The target is a nucleotidyltransferase domain-containing protein from Archaea.

Target sequence: MQIIRDTVINEARKEGVKVKDIILFGSRARGDYKEDSDWDLLIVVGSSPDRESVRRLQYRIYRALSRNRIYCDIIVVSEEYYVKYKNIVGTIAYYAHQEGKRVE

Starting nanobody (both chains are numbered sequentially): EVQLVESGGGVVQPGGSLRLSCAASGFTLSDYLMYWYRQAAGIERELIATIYGKGKTFYVDSVKGRFTISRDNSENTMYLQMNSLRAEDTGLYYCARVDTILGEPDYWGQGTLVTVSS

Structure prediction before any mutation:
């Protein structure tokens, strides 16, 4: 968990993207994972990052974590998306909010 | 250049099944968060199903257990298998690509009509 947090924060700083929250969800958050299960990460970012910065950030985090053999499905969402959808059943934000664990 | 085209709608009796298709062009469908919506007459669009990542799926309670979202990456097409259809499932069904930074879908199909009636 700490390597995930440090990696996300460090790569976001390099891209000038403000991270508001990092949420682990899916099987790893629920505790029903297998040894080879991927990590599901929802990264909540502050308003106004351009799309190219977000795309680069997503790629950089994936690469950096894979060097430590941590294989993630990463989705980057705005705070606006997260606030809007966290209470709407059927969205990734809802399930991250319900079962997710903050990566402090 | 980005296009989404829904098909497979029709008239079906209660308890019946339909499979909807969402053919995508101009982007790789598996790279994006994708939604299925439906809209009954006089009502706002309702999100019903989500697919993302390596094929992970989420559903609203009203369709969970009856509808299955899937995709075929070789055809760049998303599907909605609709079973045990009810009259309240009647409406226009749309697929949408989601811009998670703007917080809303950025491309929509034109919709395909599903009518469930006896």
């Amino acid at each position: 968990m700490q390597i995930i947090r440090d990696t996300v924060i460090n790569e976001a700083r390099k891209e000038g993207v403000k991270v508001k929250d990092i949420i682990l969800f899916g099987s790893r958050a629920r505790g029903d994972y297998k040894e080879d299960s991927d990590w599901d990460l929802l990264i909540v970012v502050g308003s106004s990052p351009d799309r190219e910065s977000v795309r680069r950030l997503q790629y950089r985090i994936y690469r950096a974590l894979s060097r430590n053999r941590i294989y993630c499905d990463i989705i980057v969402v705005s705070e606006e998306y997260y606030v809007k959808y966290k209470n709407i059943v059927g969205t990734i934000a809802y399930y991250a909010h319900q079962e997710g664990k903050r990566v402090e | 250049e980005v296009q989404l085209v829904e098909s497979g709608g029709g008239v079906v009796q209660p308890g019946g099944s339909l499979r909807l298709s969402c053919a995508a062009s101009g982007f790789t469908l598996s790279d994006y968060l994708m939604y299925w919506y439906r809209q009954a007459a006089g009502i706002e669009r309702e999100l019903i199903a989500t697919i993302y990542g390596k094929g992970k799926t989420f559903y609203v309670d009203s369709v969970k257990g009856r509808f299955t979202i899937s995709r075929d990456n070789s055809e760049n097409t998303m599907y909605l298998q609709m079973n045990s259809l009810r009259a309240e499932d009647t409406g226009l069904y749309y697929c949408a690509r989601v811009d998670t930074i703007l917080g809303e879908p950025d491309y929509w199909g034109q919709g395909t009509l599903v009518t469930v009636s006896s």

All structures and binding effects here are computed predictions, not measurements.

Problem: Should the binder's F58Y/V98M variant be expected to bind worse than the starting design?

Solution: No, it is predicted to bind better and becomes the running best. In CDR3, V98 only grazes target Y81, whereas the longer M98 lies against target Y81 and Y85. In CDR2, Y58 keeps phenylalanine's contacts with target G90, I92 and Y95. This variant alone cannot separate the two mutations.

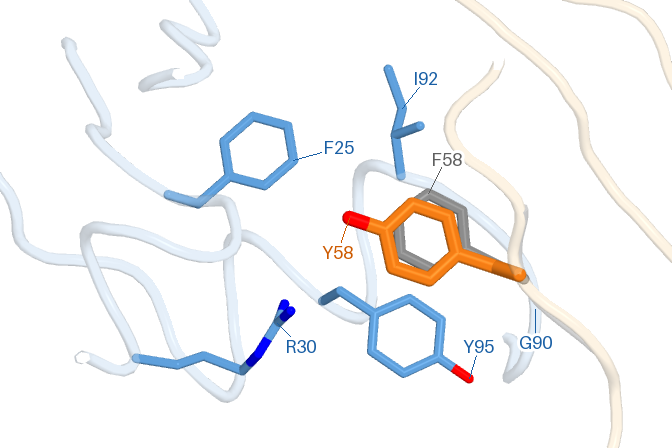
F58Y near target G90, I92 and Y95, with the old side chain gray, the new one orange and target residues blue. These views use one predicted model apiece and draw its polar contacts as dashes; the discussion ignores those that don't recur across predictions.

Problem: Will T100Y let the binder engage the target more strongly in the model?

Solution: No, far less strongly. Tyrosine reaches target V54 but gives up threonine's hydrogen bond to the backbone of target V76, and binder I101 stops packing against target V77 and S78. The ring is probably too bulky here.

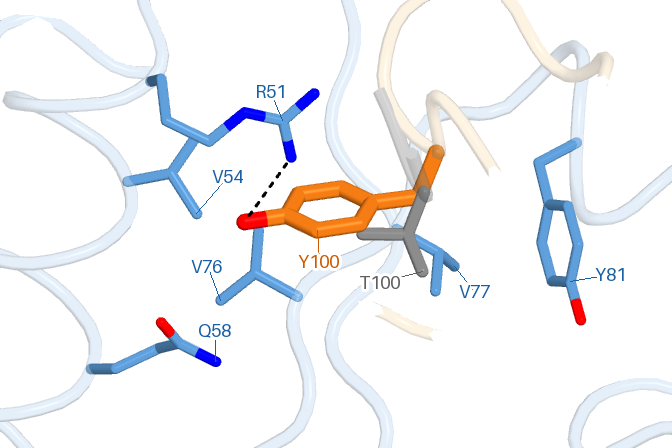
T100Y among target V54, V76, V77 and Y81.

Problem: Would G103E be a gain or a loss for predicted binding?

Solution: A loss. Glutamate touches target Y81, but the hydrogen bond from this CDR3 residue's backbone to target K84 disappears. The long, charged side chain may displace the loop.

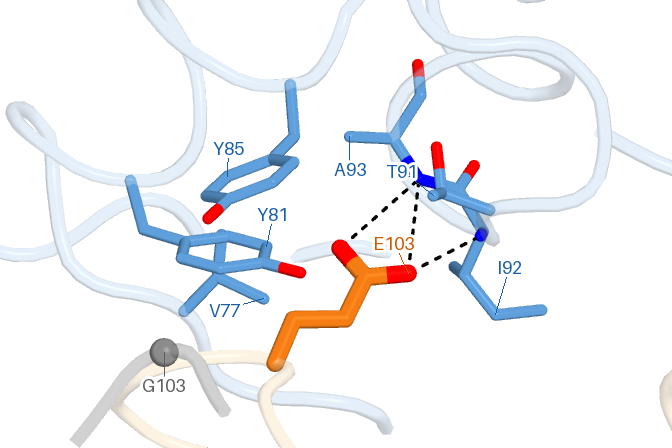
G103E near target Y81, Y85 and I92, with the old binder laid onto the new pose.

Problem: Up, down or flat: how does G103A affect modelled binding?

Solution: Up, so it joins the running best. Alanine keeps the backbone hydrogen bond to target K84, adds one to target Y85, and nestles against target E80 and Y81. A methyl group seems to fill the space without disturbing the backbone. Contacts also shift elsewhere, with binder K54 losing its salt bridge to target D38.

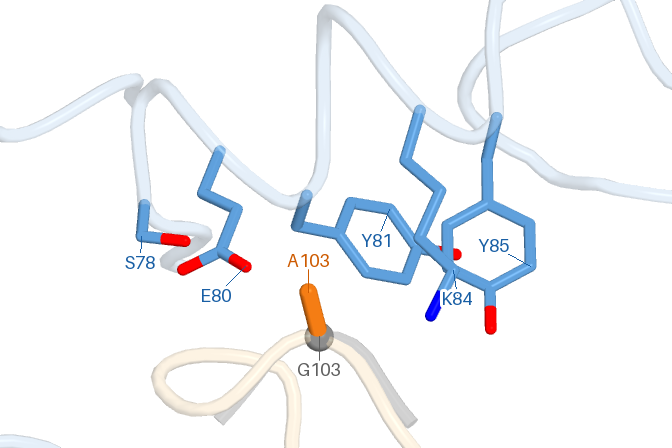
G103A beside target E80, Y81, K84 and Y85.

Problem: Does Y52F make this a better binder in the predictions?

Solution: No, a far worse one. In CDR2, Y52 hydrogen-bonds to target D40 and rests against target I75 and I92. Phenylalanine lacks the hydroxyl for that bond, a likely cause, though the variant cannot be placed reliably enough to read its contacts.

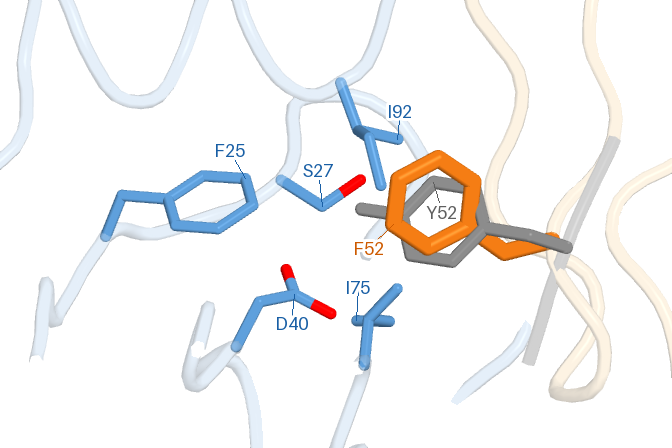
Y52F near target D40, I75 and I92, with the variant laid onto the earlier design's pose.

Problem: Should the reversion Y58F be expected to bind worse than the running best?

Solution: No, about the same, and Y58 stays. Both rings cover target G90, I92 and Y95, and tyrosine's extra contact with target S27 appears dispensable. This suggests that V98M supplies the earlier gain.

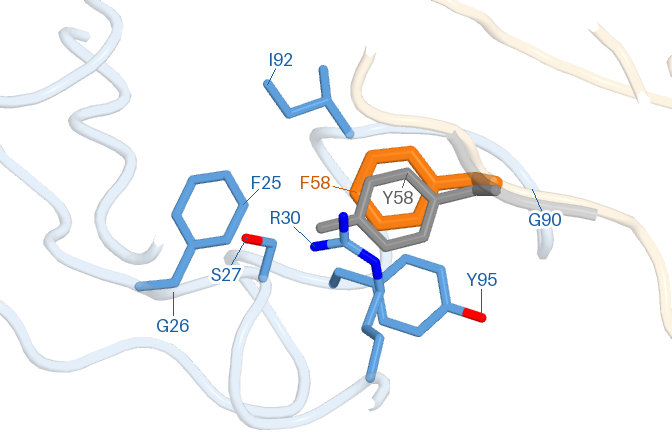
Y58F beside target S27, G90, I92 and Y95.

Problem: Will L102A give the binder a stronger predicted hold on the target?

Solution: Yes, and it is carried forward. In CDR3, L102 only brushes target E80, and alanine is similarly peripheral. The benefit may be indirect, arising around target R51: binder I101 now packs against it, and the like-charged binder R97 is no longer close. However, binder Y32 and D106 lose their contacts with that arginine, so the explanation is uncertain.

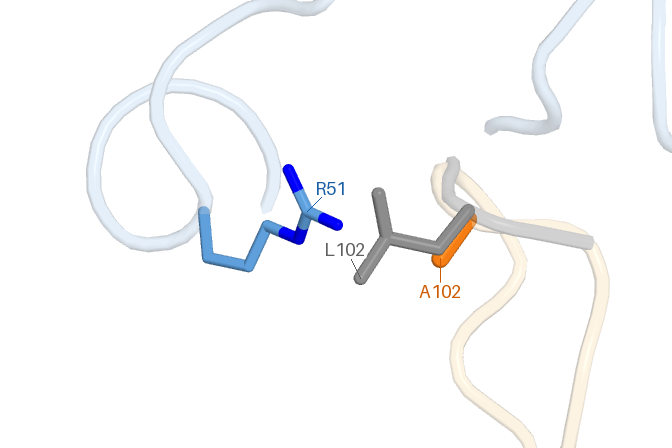
L102A near target R51.

Problem: Would A103R be a gain or a loss for computed binding?

Solution: A large loss. Arginine keeps the backbone hydrogen bonds to target K84 and Y85, but neither it nor binder T100 packs against target Y81. Binder I101 also loses its backbone bond to target S78. As with glutamate, a long, charged side chain seems to unsettle the loop.

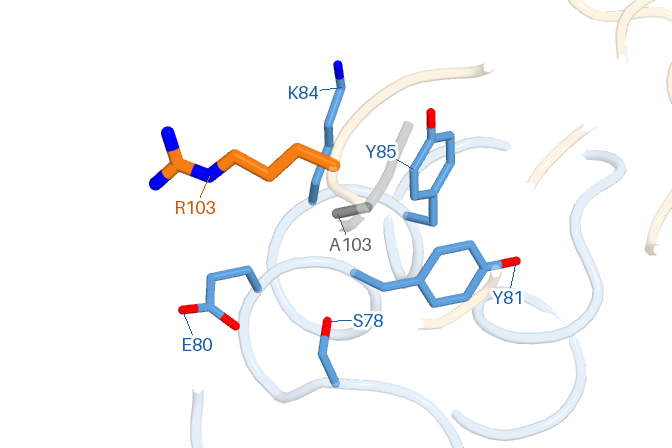
A103R beside target E80, Y81, K84 and Y85.

Problem: Up, down or flat: where does Y52T/A103D take predicted binding?

Solution: Sharply down. The short T52 still meets target I75 but loses tyrosine's hydrogen bond to target D40 and its contact with target I92. D103 trades packing against target Y81 for target K84 and puts a negative charge beside target E80. Either mutation could be responsible.

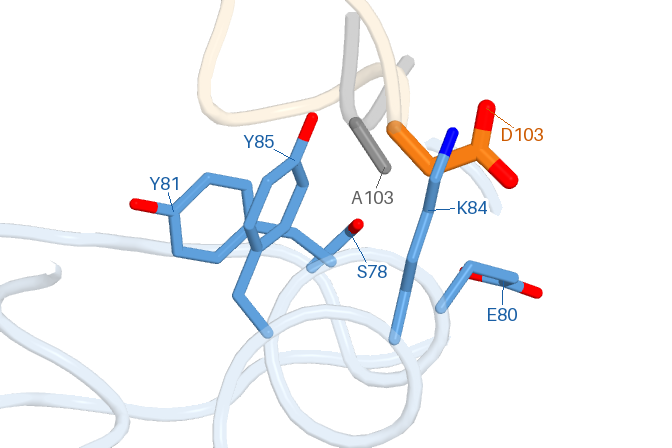
A103D beside target E80, Y81, K84 and Y85.

Problem: Does S30G make the modelled nanobody a better binder?

Solution: No, it is about the same, and S30 stays. Neither residue makes a lasting target contact from this CDR1 position, which probably explains the indifference.

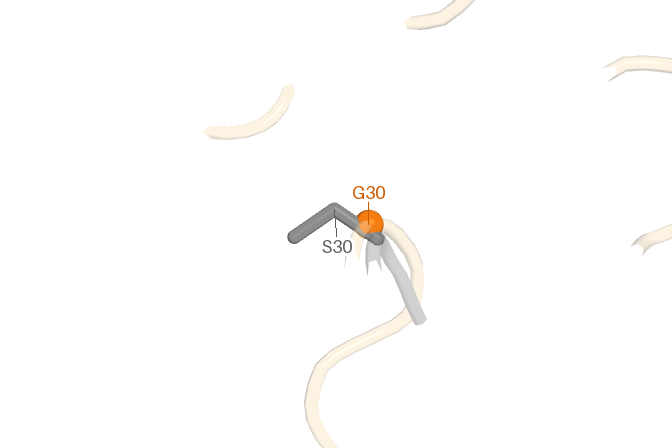
S30G, with no target residue close enough to be drawn.

Problem: Should G53M/Y58W be expected to bind worse than the running best?

Solution: Yes, far worse. Where glycine only skims target D73, methionine presses against target I75, and tryptophan adds target F25 to the ring's partners. Meanwhile, binder L33 leaves target I92, and binder K54 loses its backbone hydrogen bond to target D73. Extra bulk at either position may shift CDR2.

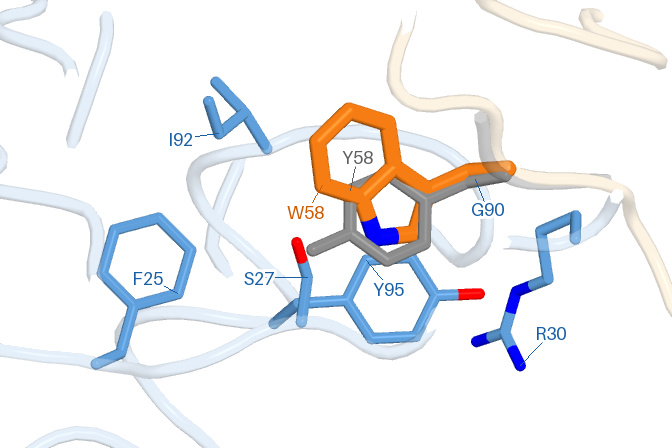
Y58W among target F25, G90, I92 and Y95.

Problem: Will D31R let the binder engage the target more strongly in the model?

Solution: No, about as strongly, so it is not kept. D31, in CDR1, has no consistent target partner. Arginine comes near the like charge of target R55, apparently at little cost.

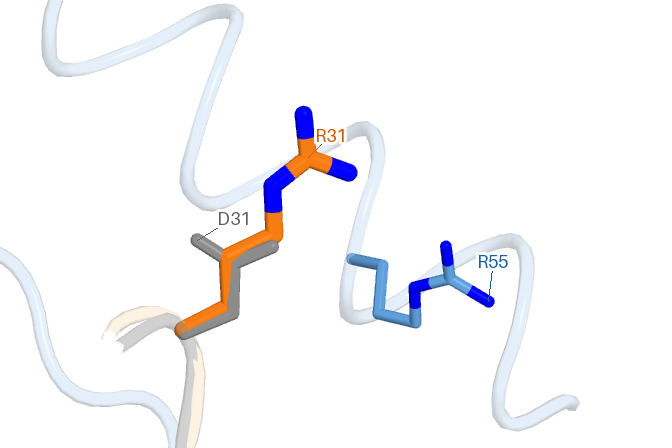
D31R near target R55.

Problem: Would G53Q/I101V be a gain or a loss for predicted binding?

Solution: A large loss. I101 packs against target P49, R51, V54 and S78, whereas the shorter valine packs against only the first, though its backbone bond to target S78 survives. Q53 makes just glancing contacts, and binder K54 again loses its backbone bond to target D73. Both mutations may contribute.

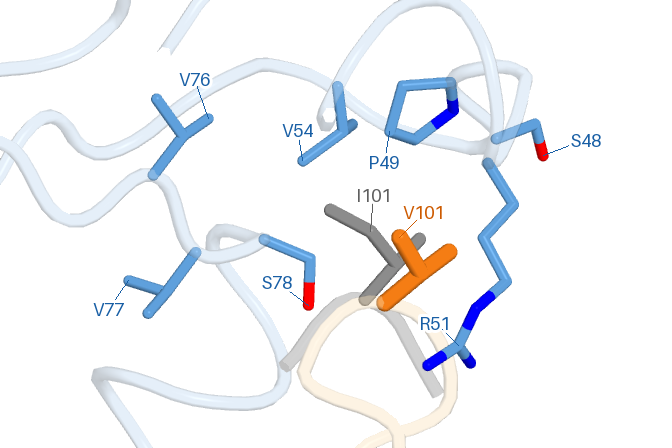
I101V among target P49, R51, V54 and S78.

Problem: Up, down or flat: how does M98I/T100V affect computed binding?

Solution: Down. The branched I98 hardly reaches target Y81, where methionine covers both target Y81 and Y85. V100 preserves threonine's shape, packing and backbone bonds, but has no hydroxyl to offer the backbone of target V76. The two costs cannot be separated here.

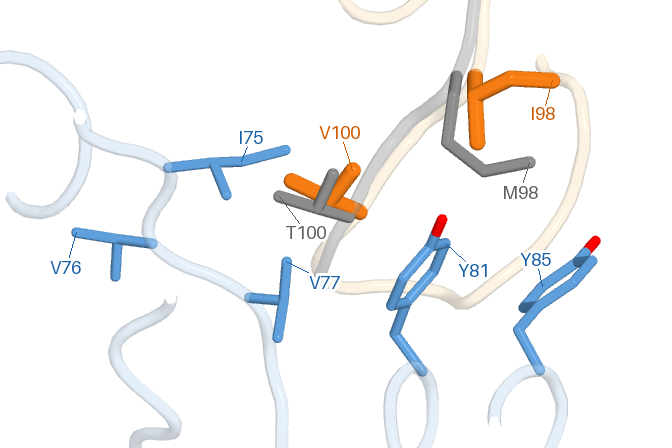
M98I/T100V near target V76, V77, Y81 and Y85.

Problem: Does G55N make this a better binder in the predictions?

Solution: No, it is much the same, and G55 stays. Neither residue holds a target contact from this CDR2 position. Binder L33 and T100 pick up contacts with target I75, without evident benefit.

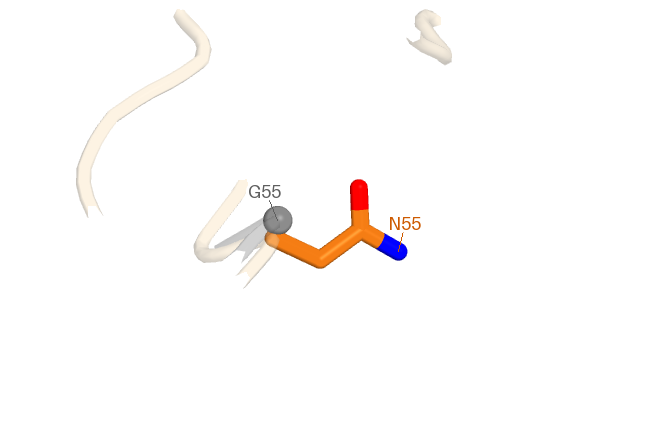
G55N, with no target residue near enough to be shown.

Problem: Should I101N be expected to bind worse than the running best?

Solution: Yes, worse. Asparagine hydrogen-bonds to the backbone of target S48 and still touches target V54, but loses packing against target P49, R51 and S78. New salt bridges, from binder D31 to target R55 and binder D106 to target R51, do not rescue it. This patch seems to prefer isoleucine's nonpolar bulk.

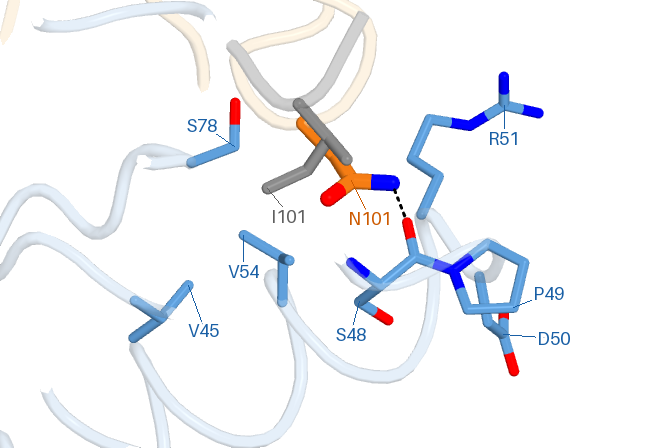
I101N among target S48, P49, R51, V54 and S78.

Problem: Will G53Q/A102Q strengthen the binder's predicted hold?

Solution: No, it weakens it greatly. Q53 only grazes target I75, and Q102 loses alanine's faint contacts. Binder L33 parts from target I92, binder I101 parts from target R51, and binder K54 loses its backbone bond to target D73. Every variant replacing binder G53 fares badly, hinting that glycine matters there, although none changes it alone.

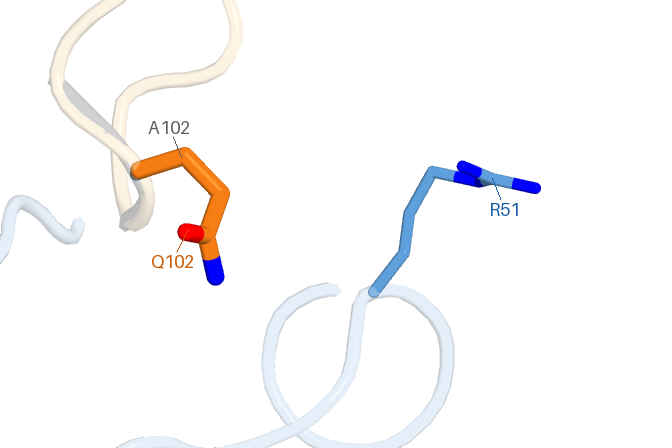
A102Q near target R51.

Problem: Would D99K be a gain or a loss for modelled binding?

Solution: A large loss. In CDR3, D99 forms a salt bridge with target R51, while lysine finds no stable partner. Neighboring binder T100 also loses a hydrogen bond to target S78 and its packing against target Y81. Reversing the charge probably removes an anchor for the loop.

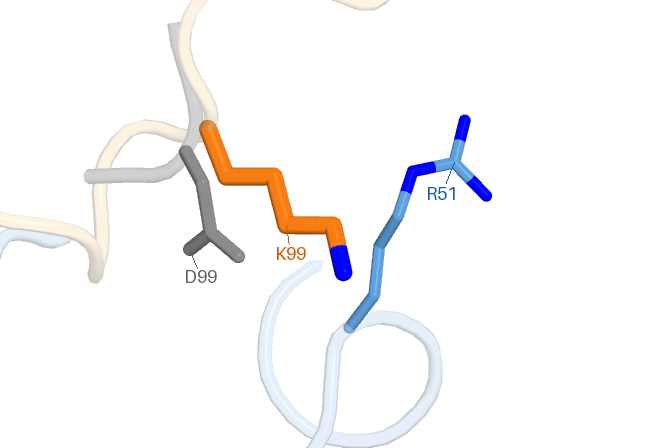
D99K near target R51.

Problem: Up, down or flat: how does Y59V/M98W affect predicted binding?

Solution: Far down. W98 still lies against target Y81 and Y85, and binder position 59 is marginal with either residue. However, binder T50 loses its hydrogen bond to target G90, binder Y58 no longer covers that glycine, and binder A103 loses its backbone bond to target K84. Tryptophan may wedge the surfaces apart, or valine may alter CDR2.

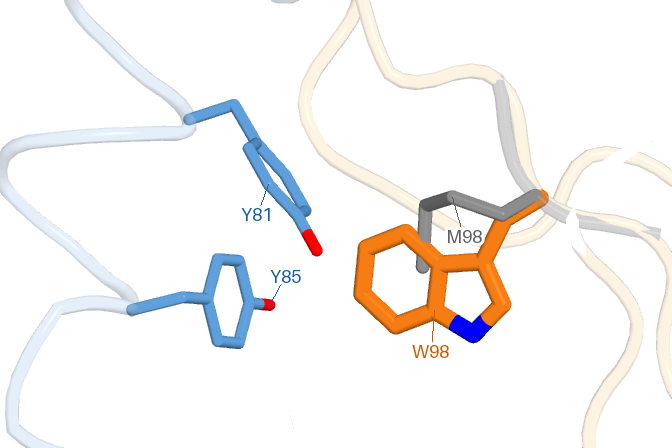
M98W beside target Y81 and Y85.

The overall best design carries F58Y/V98M/L102A/G103A and is predicted to bind far better than the start, with a confidently modelled interface.

Final sequence: EVQLVESGGGVVQPGGSLRLSCAASGFTLSDYLMYWYRQAAGIERELIATIYGKGKTYYVDSVKGRFTISRDNSENTMYLQMNSLRAEDTGLYYCARMDTIAAEPDYWGQGTLVTVSS

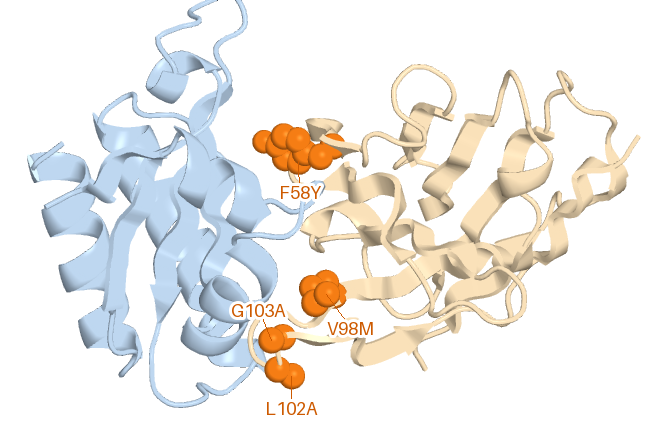
The final complex, with the target pale blue, the binder pale orange and the side chains that differ from the start as orange spheres.

Against this target, the predictions favor a closely fitted CDR3. Methionine at binder position 98 covers target Y81 and Y85, and aspartate at 99 pairs with target R51. Threonine at 100 hydrogen-bonds along the target strand at V76 and S78, while isoleucine at 101 fills the patch around target P49, R51 and V54. Alanine is favored at both 102 and 103, the latter touching target E80 and Y81 while its backbone bonds to target K84 and Y85.

In CDR2, they favor tyrosine at 52 for its bond to target D40, either tyrosine or phenylalanine at 58, and probably glycine at 53. Binder Y35, T50, K54 and K56 also make polar contacts but are untested, while the mutations tried at binder positions 30, 31 and 55 matter little. The predictions argue against removing the hydroxyl at 52, reversing the charge at 99, or placing a large ring at 100, a small polar residue at 101 or a charged one at 103.